The target is ribonuclease VapC from Sphingomonadales.

Target sequence: MLIDTNVWSELTRKRPDAAVDAWMIRNFDRCMLSTIVLGEIRYGIALAQGARQRDLQAFHDDVLVRLGSRIVDFDDSAAASWGQLRARLRRAGQLFGERDMLIAAHAMSLGVPLVTRNVAEMSQSGADIINPWQP

Starting nanobody, numbered sequentially along the chain: QVQLVETGGGLVQPGGSLKLSCAASGSVSLGFTMGWYRQAPGKQRELVATMTVAGTIDSEDSVKGRFTISRDNAKNTVYLQMNSLKPEDTAVYYCNARRIFNRDDQYWGQGTQVTVSS

The two are predicted to dock like this:
Amino acid sequence: MLIDTNVWSELTRKRPDAAVDAWMIRNFDRCMLSTIVLGEIRYGIALAQGARQRDLQAFHDDVLVRLGSRIVDFDDSAAASWGQLRARLRRAGQLFGERDMLIAAHAMSLGVPLVTRNVAEMSQSGADIINPWQP
Amino acid sequence: QVQLVETGGGLVQPGGSLKLSCAASGSVSLGFTMGWYRQAPGKQRELVATMTVAGTIDSEDSVKGRFTISRDNAKNTVYLQMNSLKPEDTAVYYCNARRIFNRDDQYWGQGTQVTVSS
């Protein structure tokens, strides 16, 4: 399952949503991280300062160690899926955020569900959507 | 909920060695730092060493070079190898797991007694 940035961000809150936390604990061995999402996490670390930055860095490092080969590149197949998705949505008048379409296309290229809070827009992609806030 | 179980405490002569073990059960998975604290009679609990999943260590200066923390992530277990033990190391040693983003969200084991005496 490909995990969207908003799920990872939830786990960095002082009091994360209990359903999300439990879902991630139960399902972690099947979680995958897109290099696009990894870039967003690293951007958040670069913007942070002080104790917050150190905590985000520690979490990031722990996640990378645990994921290992489940960190997945946005490769040629993902790019092809994105181009096809974007053209289809444009013809239907259903384009949504460019970043969101990249992640949806990545999940589709891998043949896996997308785990995200953003059900409404992501559902237009045709990707299978899991919302851990409302399982 | 998280349960932490310490083992490996005991009585040892000065200069001796002990290895403590802490196995975690339950939901300790992401975003926790694990490690060891100790509390001597009549004193406040103090940090000994902590270690993240990625291997980042924070330890008290007085134990550096004598104590080595390690972890087996597959077993969800942290270890404390204690060498060159001194009488001042006598304490109850507690395992701790603490959420990185919320220092108040933490769990303690019941503790294991380490006694260093001739």

All structures and binding changes described here are computational predictions, and none has been checked by experiment.

## Step 1

What does S29Q, in the binder's CDR1, do to binding?

Result: The variant is predicted to bind more tightly and becomes the working design. Ser29 makes a backbone hydrogen bond to target Arg66, whereas Gln29 only grazes Arg66 and Ile25. Binder Ile100 gains packing against target Phe59, but the local contacts do not explain the improvement.

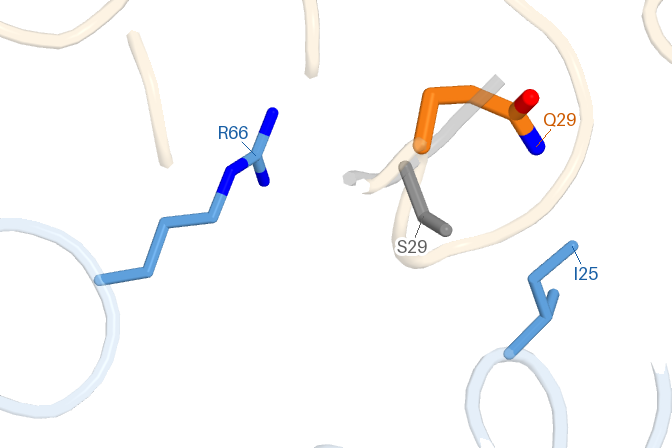
S29Q beside target Ile25 and Arg66, with the old side chain gray, the new one orange and target residues blue. Throughout, dashed lines are the polar contacts of just the one model drawn; the text goes by what most predictions agree on, which may be fewer bonds.

## Step 2

How does I100L+N102I, in CDR3, fare?

Result: Much weaker binding is predicted, with no reliable placement of the binder. In the working design, Ile100 rests against target Asp55, Ala58 and Phe59, and Asn102 hydrogen-bonds to the backbone of target Lys14. Either the altered branching or the lost amide could be responsible.

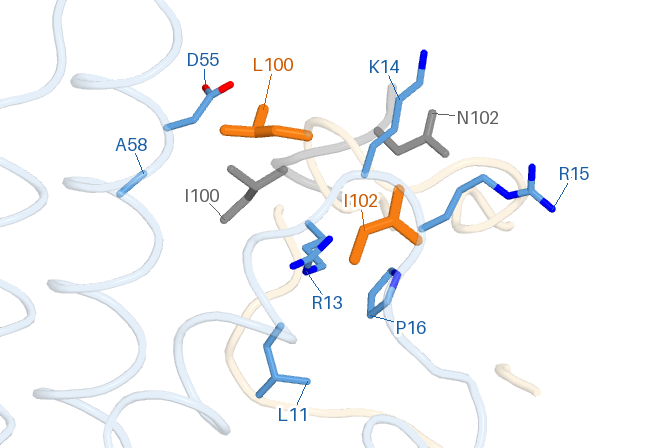
I100L+N102I overlaid on the earlier pose, near target Lys14, Asp55 and Ala58.

## Step 3

What follows from Q29S+F101P, spanning CDR1 and CDR3?

Result: This pair is predicted to bind much more weakly. Ser29 recovers its bond to target Arg66. However, Phe101 contacts target Thr12, Arg52, Asp55, Leu56 and Phe59, and the smaller proline misses Arg52 and Leu56. Binder Asn102 also releases target Lys14, perhaps because proline reshapes the loop.

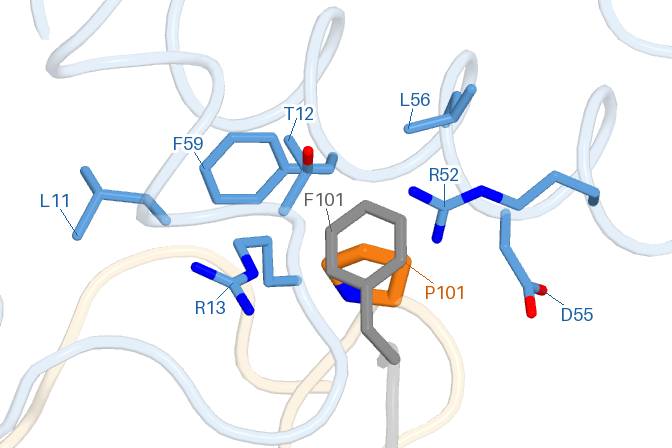
F101P among target Thr12, Arg52, Asp55, Leu56 and Phe59.

## Step 4

Does L30I+F101H+N102M, in the same loops, help or hurt?

Result: The prediction is much weaker binding, and no dependable pose emerges. The substitutions affect Leu30's packing against target Phe28, Phe101's broad contact and Asn102's bond to target Lys14. Their effects cannot be separated here.

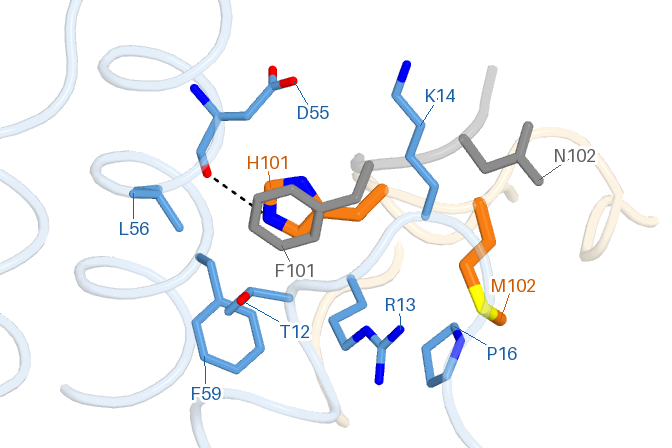
F101H+N102M near target Thr12, Lys14, Pro16 and Phe59.

## Step 5

What is the effect of S27P+F32L in CDR1?

Result: The design is predicted to bind more tightly, so both substitutions are kept. Pro27, like serine, only brushes target Ile25, and Leu32 gives up a marginal contact with target Asp62. Nearby, binder Val28 gains a backbone hydrogen bond to target Arg66, Leu30 meets target Ile25, and binder Arg71 no longer lies close to the like-charged Arg66. These shifts may outweigh the loss of Phe101's contact with target Arg52 and Asn102's bond to target Lys14.

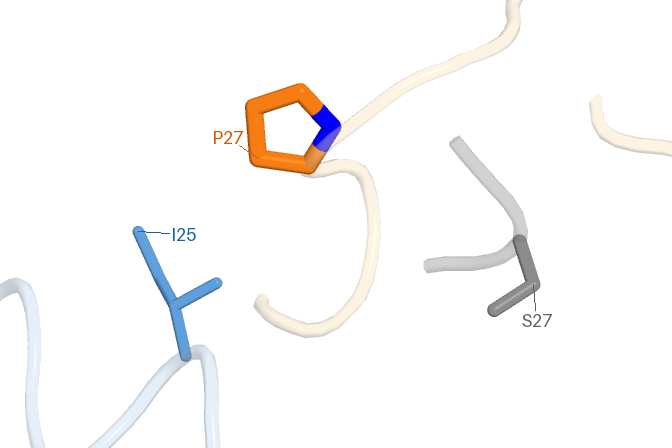
S27P beside target Ile25, with the old binder overlaid on the new pose.

## Step 6

What happens with F101H alone?

Result: The binder is predicted to bind much more weakly and cannot be placed with confidence. Phe101 lies against target Thr12, Asp55, Leu56 and Phe59. Histidine's smaller, more polar ring probably suits this partly hydrophobic patch poorly.

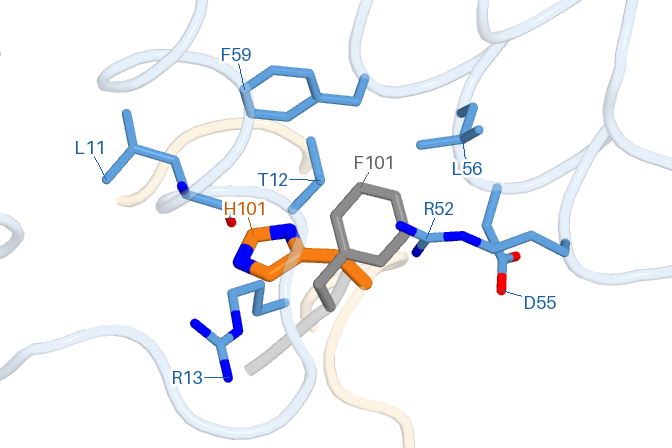
F101H amid target Thr12, Asp55, Leu56 and Phe59.

## Step 7

How does L30F+I100D, across CDR1 and CDR3, compare with the working design?

Result: It is predicted to bind far more weakly, with no trustworthy pose. Leu30 nestles among target Leu11, Met24, Ile25 and Phe28, where phenylalanine may be too bulky. Asp100 would replace nonpolar packing with a negative charge beside target Asp55. Either could account for the loss.

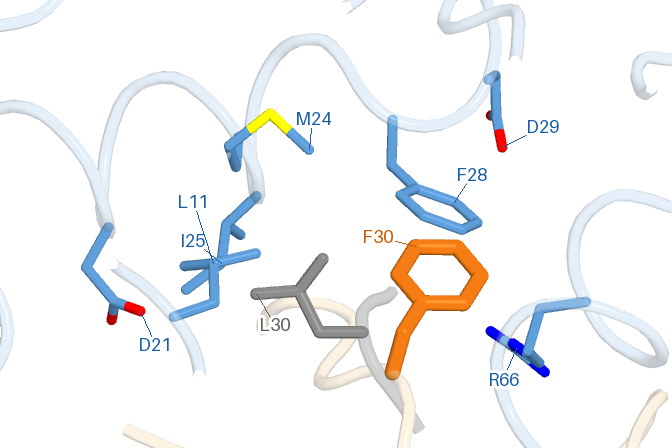
L30F overlaid on the earlier pose, near target Leu11, Met24, Ile25 and Phe28.

## Step 8

What does A54T do in CDR2?

Result: Predicted binding is much weaker, and the binder's position becomes uncertain. Ala54 sits against target Asp61 and makes a backbone hydrogen bond to Asp62. So close an approach may leave no room for a branched side chain.

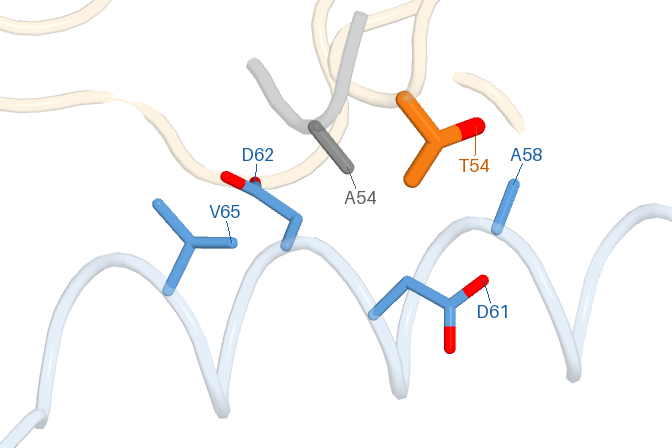
A54T beside target Ala58, Asp61, Asp62 and Val65.

## Step 9

What if Q29E+V53R adds charges to CDR1 and CDR2?

Result: The variant is predicted to bind much more weakly. Arg53 forms a salt bridge with target Asp62 but approaches the positive Arg66, and binder positions 53 and 54 both lose their backbone bonds to Asp62. Glu29 keeps glutamine's contact with target Ile25 but loses those with Phe28 and Arg66. The salt bridge apparently cannot repay these costs.

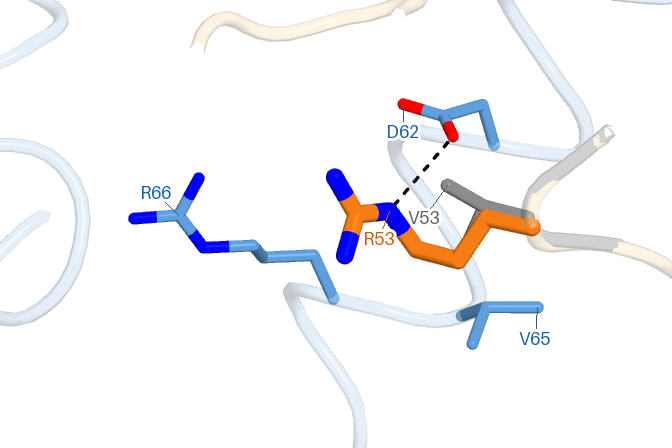
V53R beside target Asp62, Val65 and Arg66.

## Step 10

Does the hydroxyl added by F101Y matter?

Result: Yes, the design is predicted to bind far more weakly. Tyr101 retains target Asp55 but loses Thr12, Leu56 and Phe59. The hydroxyl probably makes the ring too long or too polar to settle there.

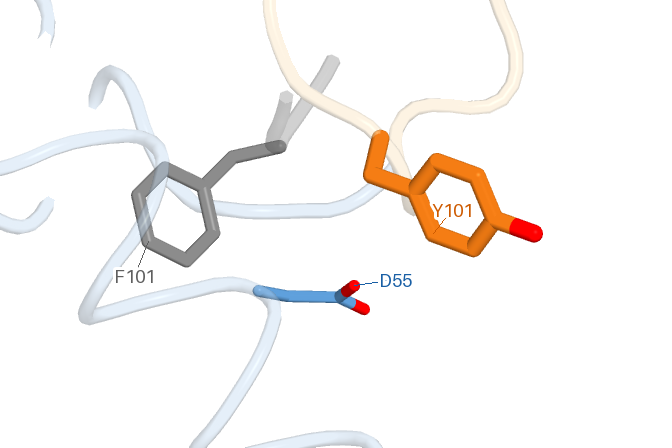
F101Y beside target Asp55, with the old binder overlaid on the new pose.

## Step 11

How does V28T, in CDR1, affect binding?

Result: Predicted binding is about the same, and the working design keeps valine. Both residues hydrogen-bond to target Arg66 through the backbone, which may explain why a similarly shaped side chain changes little.

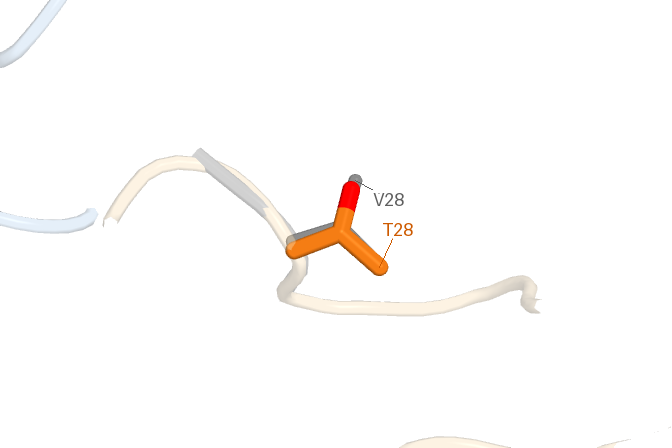
V28T, with no target residue close enough to be drawn.

## Step 12

What comes of T52I+V53T in CDR2?

Result: Together they are predicted to bind much more weakly. Ile52 packs against target Ala58 and Asp62, where threonine only skimmed Asp62. Thr53 hydrogen-bonds to Asp62 but loses valine's packing against target Asp62, Val65 and Arg66, plausibly the greater cost.

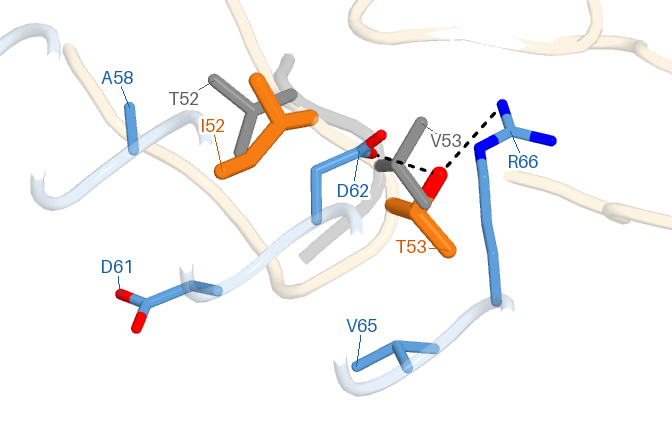
T52I+V53T near target Ala58, Asp62, Val65 and Arg66.

## Step 13

How does L30I+L32F+F101H, in CDR1 and CDR3, perform?

Result: Much weaker binding is expected. Ile30 trades target Leu11 and Ile25 for Phe59, and Phe32 just reaches target Asp62. His101 hydrogen-bonds to the backbone of target Leu11 but leaves Asp55, Leu56 and Phe59. Step 6 suggests that F101H could suffice to cause the decline.

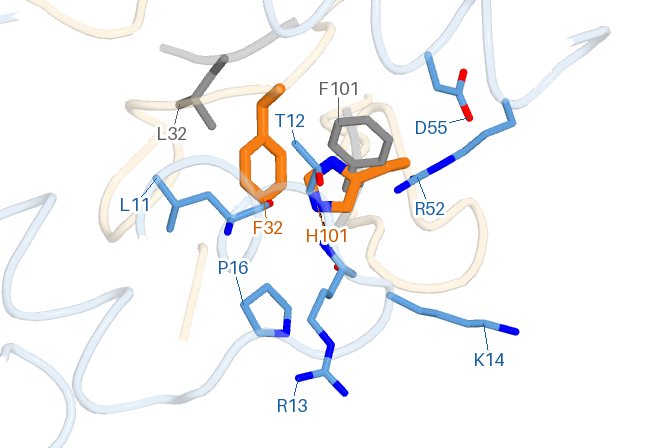
L32F+F101H, with target residues including Leu11, Thr12 and Asp55.

## Step 14

What does proline do in CDR2, as A54P?

Result: This variant is predicted to bind much more weakly, and its pose is unresolved. Proline lacks a backbone NH and restricts the loop, so it may break Ala54's hydrogen bond to target Asp62.

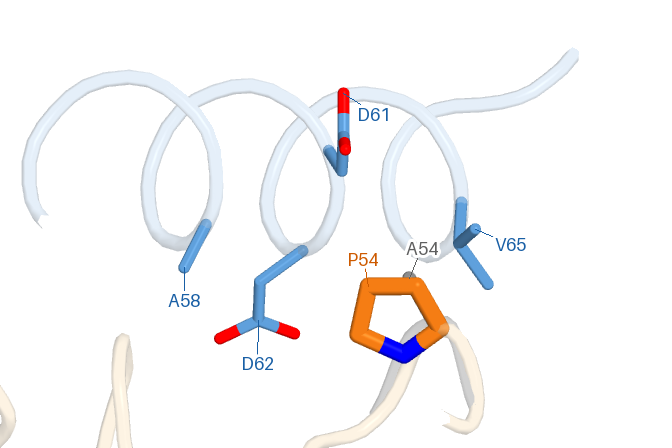
A54P beside target Ala58, Asp61, Asp62 and Val65.

## Step 15

What about a flexible side chain there, with A54M?

Result: Far weaker binding is predicted, without a reliable pose. Methionine keeps the backbone NH, so this outcome, alongside those for threonine and proline, suggests limited room beside target Asp61 and Asp62.

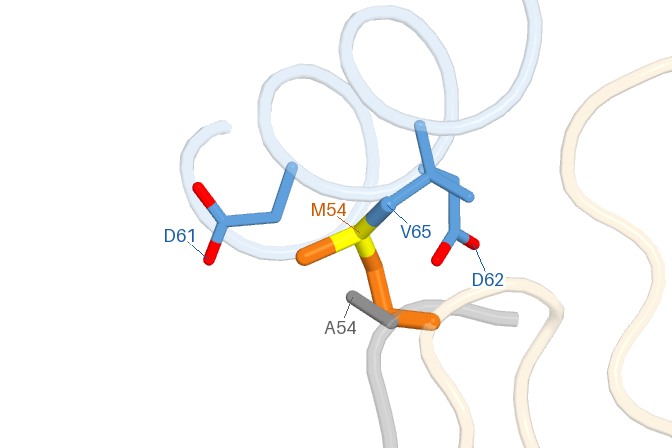
A54M beside target Asp61, Asp62 and Val65.

## Step 16

What is the effect of L30K+F101A, in CDR1 and CDR3?

Result: The binder is predicted to bind much more weakly and finds no convincing placement. Lysine would bring charge to Leu30's hydrophobic surroundings, while alanine removes the ring lying against target Leu56 and Phe59. Both plausibly contribute.

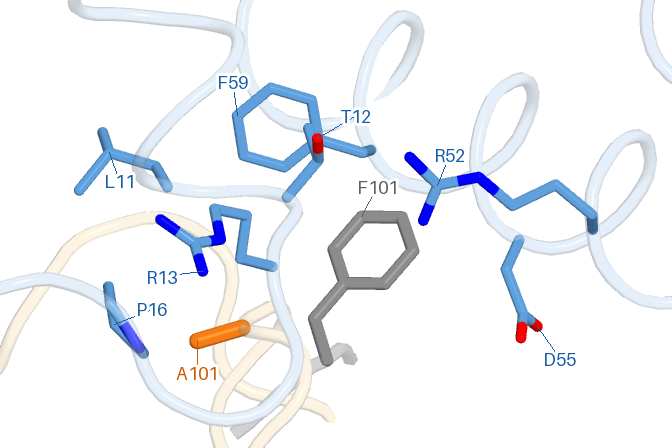
F101A overlaid on the earlier pose, near target Thr12, Asp55 and Phe59.

## Step 17

How does L30I+G31P+N102M, in those same loops, fare?

Result: It is predicted to bind more tightly and becomes the working design. Gly31 hardly reaches target Arg66, whereas Pro31 packs against target Phe28, Asp62 and Val63. Ile30 keeps target Ile25 and Phe28 but loses Leu11 and Met24. Met102 rests on target Pro16, which asparagine only brushed, and binder Asn73 gains a backbone bond to target Arg66. The added packing may drive the gain, though no substitution is isolated.

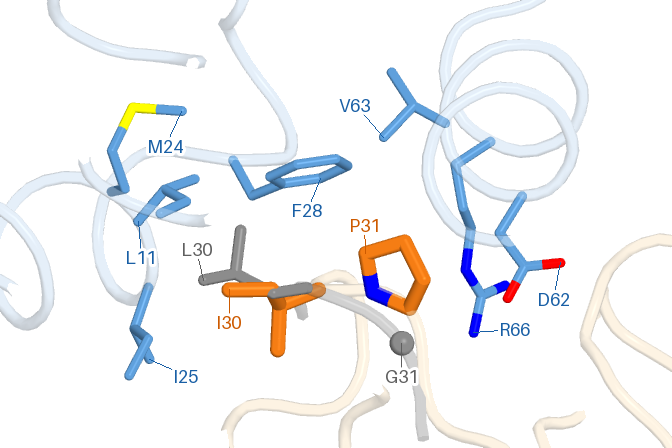
L30I+G31P near target Ile25, Phe28, Asp62 and Val63.

## What the predictions favor

The best design carries S27P+S29Q+L30I+G31P+F32L+N102M and is predicted to bind much more tightly than the starting nanobody, with a confidently modelled interface.

Final sequence: QVQLVETGGGLVQPGGSLKLSCAASGPVQIPLTMGWYRQAPGKQRELVATMTVAGTIDSEDSVKGRFTISRDNAKNTVYLQMNSLKPEDTAVYYCNARRIFMRDDQYWGQGTQVTVSS

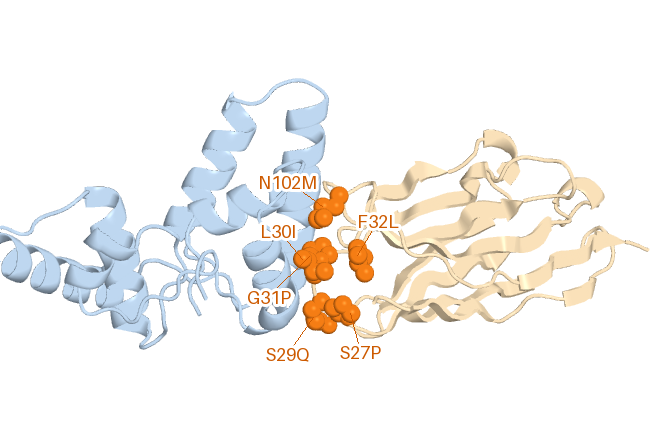
The final complex, with the target pale blue, the binder pale orange and side chains that differ from the start as orange spheres.

In CDR3, the predictions favor Phe101 against target Thr12, Asp55, Leu56 and Phe59, flanked by nonpolar Ile100 and Met102. Binder Arg99 forms a salt bridge with target Asp21, though no step tests it.

In CDR2, they favor compact, nonpolar Val53 and Ala54, whose backbones bond to target Asp62.

In CDR1, they favor nonpolar side chains at 27, 30 and 31, which together cover target Ile25, Phe28 and Val63. Binder Val28 and Gln29, with framework Asn73 and Asn76, hydrogen-bond to target Arg66, despite the like-charged binder Arg71 nearby.

The clearest things to avoid are histidine or tyrosine at binder position 101 and proline or larger side chains at 54. Charges at 29, 30, 53 or 100 and threonine at 53 also look unfavorable, but that evidence comes only from combined substitutions.